# Mutating a nanobody against a SnoaL-like protein

The target was a SnoaL-like domain-containing protein from Paenibacillaceae.

Target sequence: MMSREMKDMIDSYVQAYNTFDIEGMMSFLHDDITFRNIAGGEITTQTQGIQQFRELAQQSAAMFAVRCQTITGYNMSDNCIEVGITYTGTFAVDLPNGYKSGERLELTGTSKFKIADDKIILIEDYS

Starting nanobody sequence: EVQLVESGGGLVQPGGSLRLSCAASGVNSRNSTMGWFRQAPGKGREFVATHLLSRFIDRTNYADSVKGRFTISRDNAGNSVYLQMNSLRAEDTAVYYCLFSGIVSLTPPRPVEYWGQGTQVTVSS

A model of the two together, with the target as the first chain:
Amino acid sequence: MMSREMKDMIDSYVQAYNTFDIEGMMSFLHDDITFRNIAGGEITTQTQGIQQFRELAQQSAAMFAVRCQTITGYNMSDNCIEVGITYTGTFAVDLPNGYKSGERLELTGTSKFKIADDKIILIEDYS
Amino acid sequence: EVQLVESGGGLVQPGGSLRLSCAASGVNSRNSTMGWFRQAPGKGREFVATHLLSRFIDRTNYADSVKGRFTISRDNAGNSVYLQMNSLRAEDTAVYYCLFSGIVSLTPPRPVEYWGQGTQVTVSS
């Protein structure tokens, strides 16, 4: 896949995320997708296959009233694209650590995407 | 690696004051709660005070038993939290533990807790 096509795919995936379009997100994914969240060098969440990832994406969407990933930079190589991400959102629910529904969140991190068969087959979120 | 280091505990007479400090390393302290819990011998861990700090929120909470006597504060970077303890009483005797709770994932948003090793506060005449 050409670098511009990879960039356009990731941009479109992020747009689907930002608009709560779960099936739009899934349309870019390989059936065998692996998702990992890595914090402090450790995997804190992992899914295997599109069904597990869909369930996780649905859970995540339900916890926000508004959410927005903003890509701050791209680093591309063969079939791999890494992006800098600023995450912002407004919670739809209370959390145990004292956040309340309606309160804002902002985080930064990076995401790594791998492409196979013109689909995203790996997503790793680093924070 | 996340590390929380408490200091400032000790022996003090009733009515006295102590200031506890906790320094966090290996954390992103944005959008985090830091605070203090305590545990007296033979009892469970009890909430004392928390400070939720972000770009949008600066909120403190206190247990009723310490309101007006204890003040929680945080440095500008948000990596250190302090507990100023005034008008200390015998019932404040406990091991005080520092808490850090932050968001580690947005898929789904999930708080994580880290705890310090504790610092002893003893209020005795």

All structures and changes in binding described here were predicted by computation, and none was measured.

## 1. I57->M

The predicted interaction with the target suffered when the binder carried I57->M in CDR2. In the parent, at this point the starting design, isoleucine lay against target Y99 and E103. The mutant could not be placed reliably, so its contacts were unknown. Flexible methionine may have fitted this patch less well than a compact, branched side chain. The parent was kept.

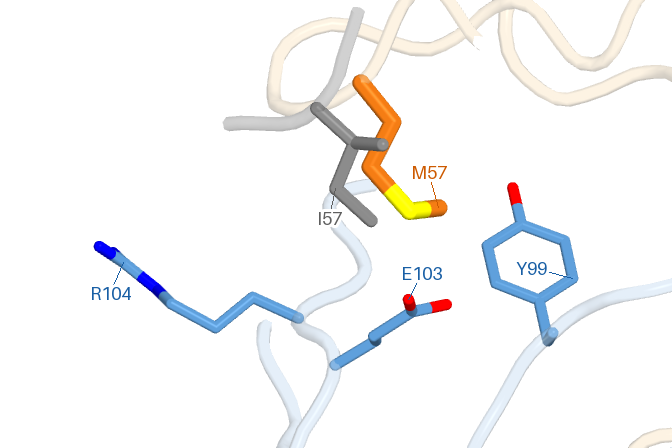
I57->M, with the old side chain in gray, the new one in orange, and target Y99, E103 and R104 in blue. Only one of the repeated predictions is pictured each time, with dashes for its possible hydrogen bonds; some don't hold up in repeat predictions, and the text doesn't count them.

## 2. R55->W and I103->S

Together, R55->W in CDR2 and I103->S in CDR3 seemed to hurt predicted binding badly. The arginine had formed a salt bridge with target E106, and the isoleucine had rested on target Y99 and L105. No dependable complex emerged. Tryptophan lacked the charge and serine the hydrophobic bulk, so either could have been responsible. Neither was retained.

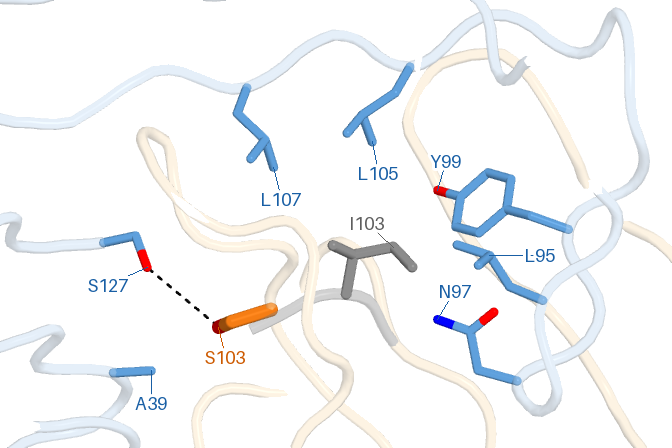
I103->S among target L95, Y99, L105 and L107.

## 3. I57->W

I57->W was modelled as an affinity-reducing change and was dropped. Whether tryptophan preserved the contacts with target Y99 and E103 was unclear, because the binding mode was uncertain. Since methionine had also fared worse, this CDR2 site probably required a particular shape as well as hydrophobicity.

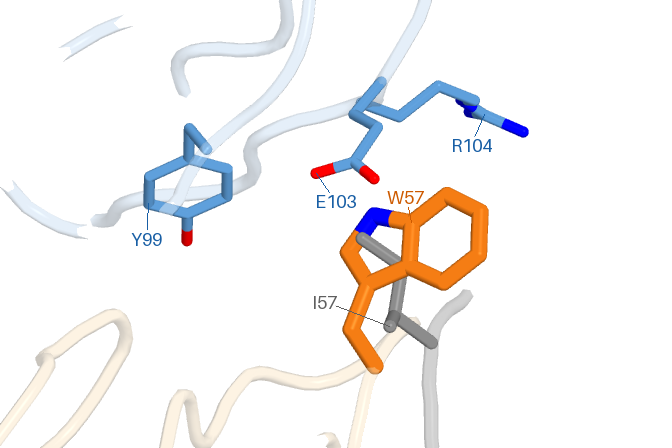
I57->W beside target Y99, E103 and R104.

## 4. I57->K and R59->D

Swapping in I57->K and R59->D in CDR2 was expected to leave a much weaker binder. Binder R59 had hydrogen-bonded to the backbone of target G98 and paired with target E103, which binder I57 also touched. The mutant gave no trustworthy structure, but aspartate plausibly turned attraction to that glutamate into repulsion, while lysine may have disturbed the packing. The parent stood.

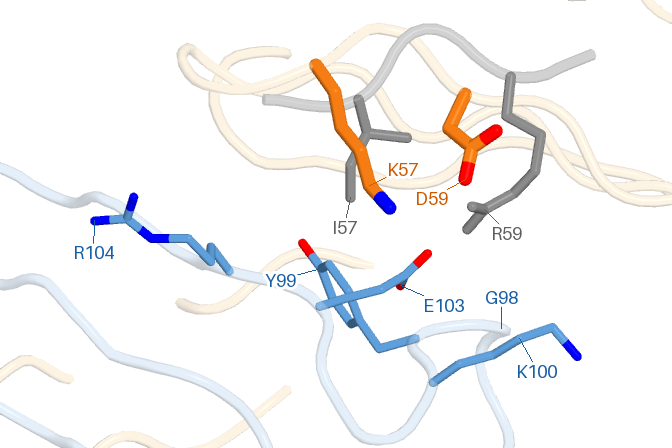
I57->K and R59->D near target G98, Y99 and E103.

## 5. V104->I and P111->G

The computed outcome of V104->I with P111->G, both in CDR3, was a loss of binding. Valine had touched target A39 and bonded through its backbone to target N37, while proline had lain against target P96 and N97. The new contacts could not be established. Glycine may have cost both surface and loop rigidity, although its effect was not separated from that of isoleucine. The pair was discarded.

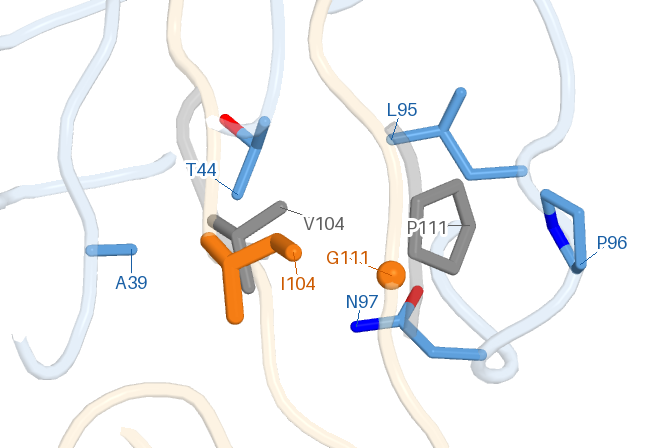
V104->I and P111->G with target A39, P96 and N97.

## 6. V104->M

Applied alone, V104->M was predicted to benefit binding. Methionine kept the contact with target A39 and the backbone hydrogen bond to target N37, and its backbone also reached target S127. Elsewhere, binder P111 gained contact with target L95, and binder R110 met target M63 while losing its bond to the backbone of target T44. These scattered changes suggested that the longer, unbranched side chain let CDR3 settle differently. This mutant became the parent.

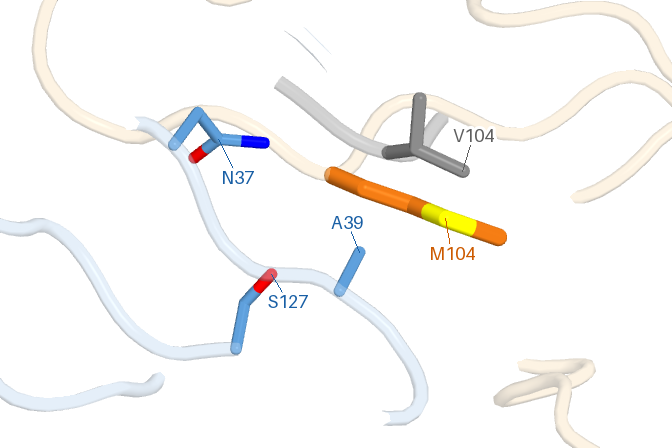
V104->M beside target N37, A39 and S127.

## 7. L106->N

The modelled interaction suffered greatly with L106->N in CDR3. In the new parent, leucine sat among target I85, L107, G109 and D125, its backbone bonded to target Q69. The mutant had no reliable placement. Asparagine, similar in size but polar, was probably a poor partner for the aliphatic side chains lining this site. Leucine stayed.

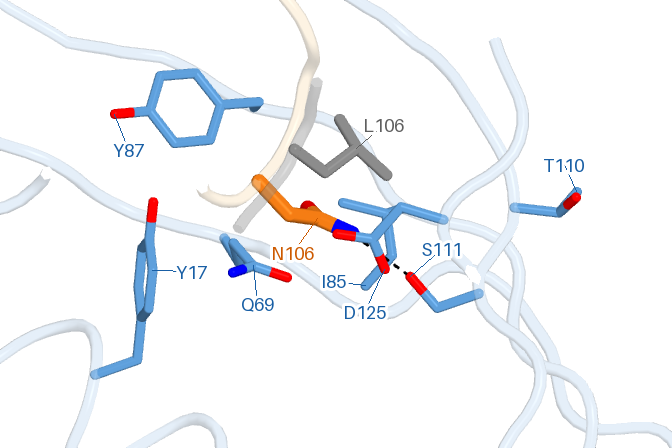
L106->N among target Q69, I85, Y87 and D125.

## 8. N31->V and R110->V

N31->V in CDR1, combined with R110->V in CDR3, appeared to do severe harm to predicted binding and was not kept. Asparagine had touched target L105 and L107 and hydrogen-bonded to the backbone of target E106, while arginine had leaned on target M63. Valine could supply neither the amide's hydrogen bond nor the arginine's reach. Which mattered more remained open, and the complex was too uncertain to interpret.

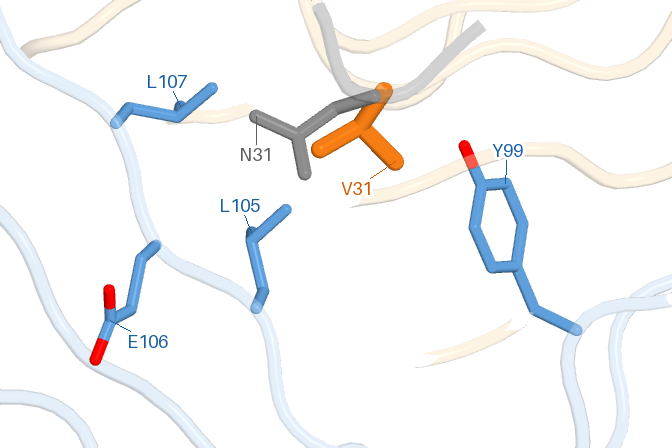
N31->V near target Y99, L105, E106 and L107.

## 9. I103->L and P111->I

In the modelled complex, the CDR3 pair I103->L and P111->I reduced affinity. Leucine still met target Y99 and L105 but lost target F91, whereas the new isoleucine kept proline's contacts with target L95 and N97. The backbone bond from binder M104 to target S127 disappeared, as did the contact of binder R110 with target M63. Even exchanges among nonpolar residues apparently could unsettle the loop. The parent was unchanged.

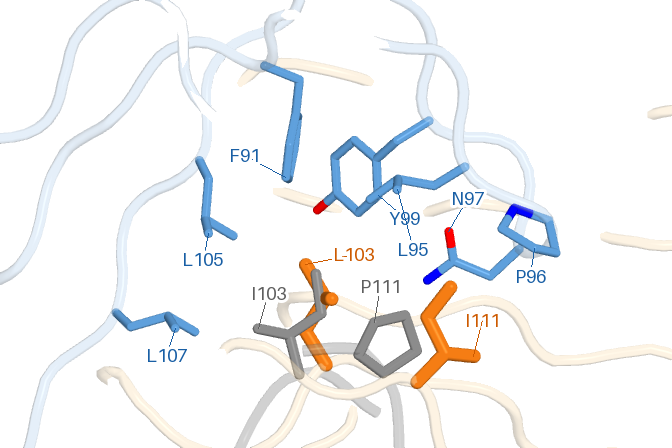
I103->L and P111->I with target F91, L95, N97, Y99 and L105.

## 10. N31->Y and F56->N

Introducing N31->Y in CDR1 and F56->N in CDR2 left a far weaker binder in the prediction. The mutations removed the amide that bonded to the backbone of target E106 and the ring that lay across target R104 and E106. No credible arrangement showed what replaced them. Both losses may have loosened the hold on the same target strand, and the mutant was set aside.

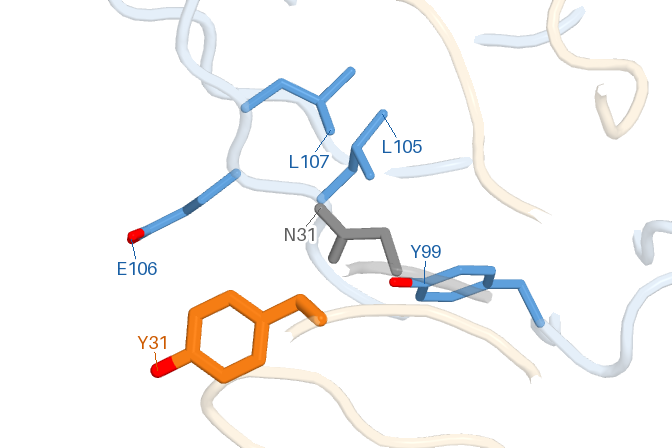
N31->Y near target Y99, L105, E106 and L107.

## 11. L106->Y and T107->N

The predicted result of L106->Y with T107->N in CDR3 was a gain in binding. Tyrosine kept leucine's contacts with target I85 and L107 and added target Y87; it lay against target Q69 instead of bonding to it. Threonine had touched target F35 and bonded to target D125. Asparagine left F35, kept a side-chain bond to D125 and gained one to target Y17.

An aromatic ring next to an amide, which can both donate and accept hydrogen bonds, seemed to suit this partly polar site. Neither mutation was tested alone, and both passed into the new parent.

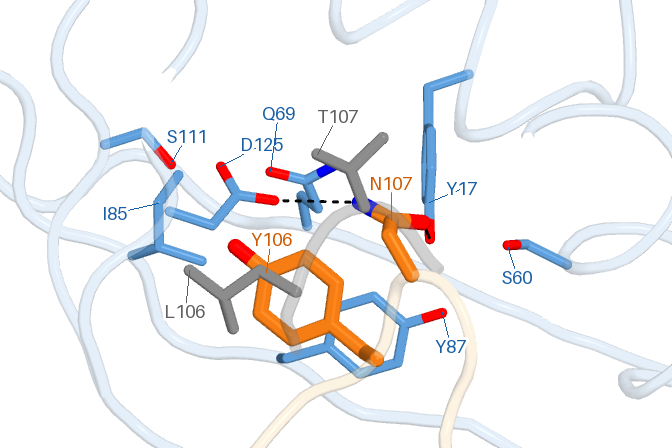
L106->Y and T107->N among target Y17, Q69, I85, Y87 and D125.

## 12. F56->M and I57->F

Applied to this parent, F56->M and I57->F in CDR2 were predicted to be detrimental. Methionine found no lasting contact where phenylalanine had covered target R104 and E106. The ring at binder position 57 retained target E103 but lost target Y99. Added packing of binder R55 against target E106 apparently did not compensate, and the original residues were kept.

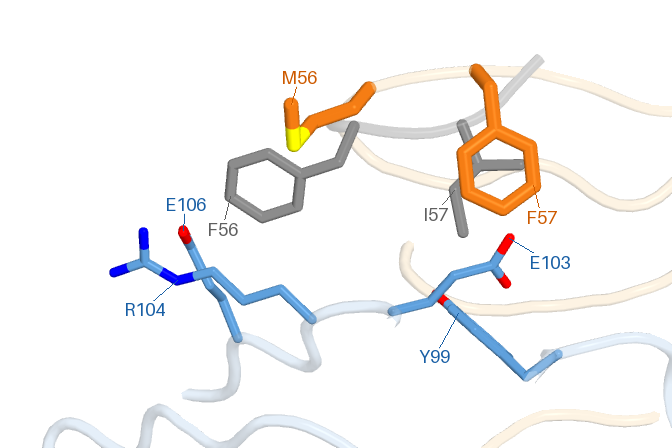
F56->M and I57->F beside target Y99, E103, R104 and E106.

## 13. M104->G and P108->A

The computed interaction was essentially unaffected by M104->G with P108->A in CDR3. Methionine had touched target A39 and made a backbone bond to target S127, whereas glycine only grazed target N37 and S127. Alanine kept proline's contact with target L56 and exchanged target S60 for F35.

Binder N107 lost target Y17 and binder I103 lost target L95, but binder V2 gained target E42 and binder N31 regained target L107. These shifts may have cancelled out. The parent was retained.

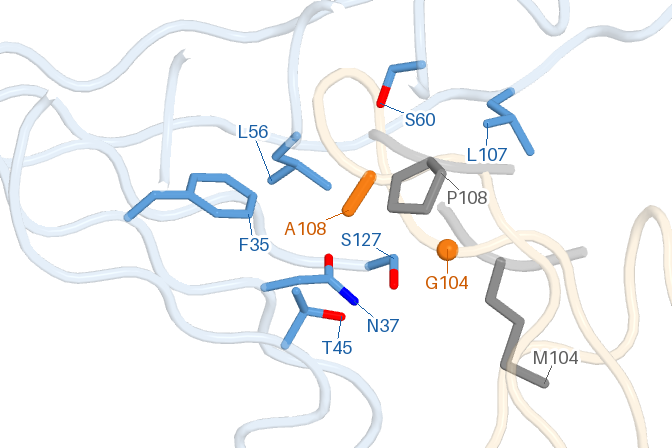
M104->G and P108->A with target F35, N37, L56, S60 and S127.

## 14. F56->R and Y106->L

F56->R in CDR2, together with Y106->L in CDR3, seemed to damage predicted binding heavily and was rejected. Phenylalanine had rested on target R104 and E106, and tyrosine on target Q69, I85, Y87 and L107. The mutant's geometry was unresolved. Arginine may have been repelled by target R104, and leucine, although serviceable earlier, may have filled its site less well beside binder N107.

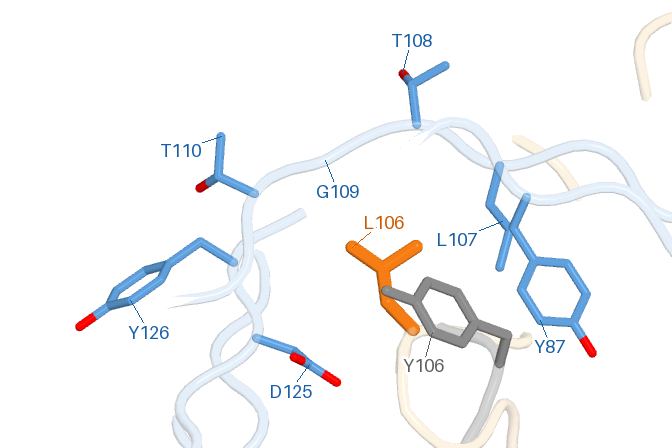
Y106->L among target Y87, L107, G109 and D125.

## 15. T33->H and N107->W

T33->H in CDR1 with N107->W in CDR3 amounted to a large reduction in predicted affinity. Threonine had hydrogen-bonded to the backbone of target N97, and asparagine to target Y17 and D125. Bulkier rings probably could not reproduce these close polar contacts, though no convincing complex was available to confirm it. Neither mutation was carried forward.

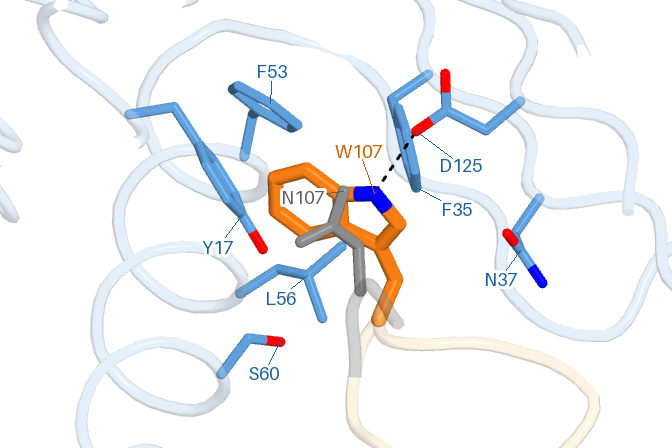
N107->W among target Y17, F35, F53 and D125.

## 16. P108->L and P111->L

Swapping in P108->L and P111->L in CDR3 was predicted to make a much stronger binder. Binder P108 had touched target L56 and S60, whereas leucine reached a hydrophobic cluster of target F35, F53, L56 and A57. Binder L111 kept proline's partners, target P96 and N97. Filling the cluster was a plausible source of the gain, but replacing either proline could also have freed the backbone, and the mutations were not separated.

Binder framework residues E1 and V2 gained contacts with target G40 and A39, respectively, although E1 came near the like charge of target E42. Binder N31 and I103 gave up some contacts. The mutant became the parent.

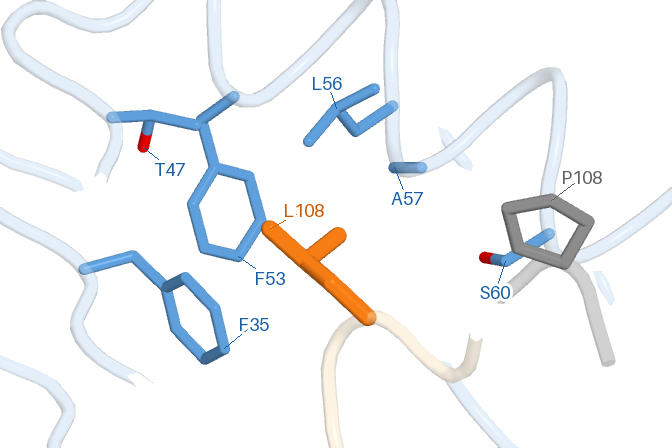
P108->L, with the old binder laid onto the new pose, among target F35, F53, L56, A57 and S60.

## 17. Y106->E and L108->I

The modelled outcome of Y106->E with L108->I in CDR3 was a large loss of binding. Isoleucine touched the same hydrophobic cluster as leucine. Glutamate kept target I85 and G109 but lost tyrosine's contacts with target Y87, L107, T108 and Y126, and it brought a negative charge close to target D125. Lost packing and repulsion offered a likely explanation, although a cost from isoleucine could not be excluded. The parent was kept.

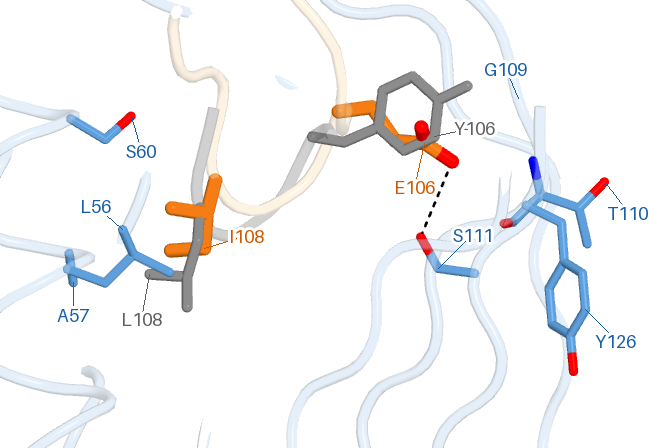
Y106->E and L108->I with target L56, A57, G109 and Y126.

## What the target favored

The best design was mutant 16, predicted to bind far better than the start and modelled with a confident interface. It carried V104->M, L106->Y, T107->N, P108->L and P111->L, all in CDR3.

Final sequence: EVQLVESGGGLVQPGGSLRLSCAASGVNSRNSTMGWFRQAPGKGREFVATHLLSRFIDRTNYADSVKGRFTISRDNAGNSVYLQMNSLRAEDTAVYYCLFSGIMSYNLPRLVEYWGQGTQVTVSS

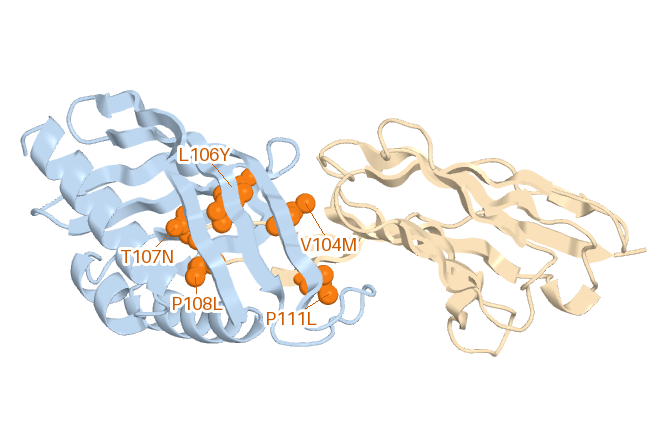
The final complex, with the target in pale blue, the binder in pale orange and the side chains that differ from the start as orange spheres.

The predictions favored a CDR3 with aromatic, polar and aliphatic residues in succession. Binder Y106 lay against target I85, Y87 and L107 while bonding to the target backbone. The small amide of binder N107 bonded to target Y13, Q69, S111 and D125 in the final model, and binder L108 occupied the cluster around target F35 and F53. Nonpolar binder residues I103, M104, P109 and L111 supplied the surrounding packing.

In the binder's other loops, the predictions favored keeping the original residues: small hydrogen-bonding side chains at 31 and 33, phenylalanine at 56, isoleucine at 57, and arginines at 55 and 59 facing target E106 and E103. Single mutations argued against methionine or tryptophan at 57 and asparagine at 106. Paired mutations argued, less directly, against acidic residues near target E103 or D125, bulky rings in place of the small polar residues, and giving up the ring at 56 or the isoleucine at 103.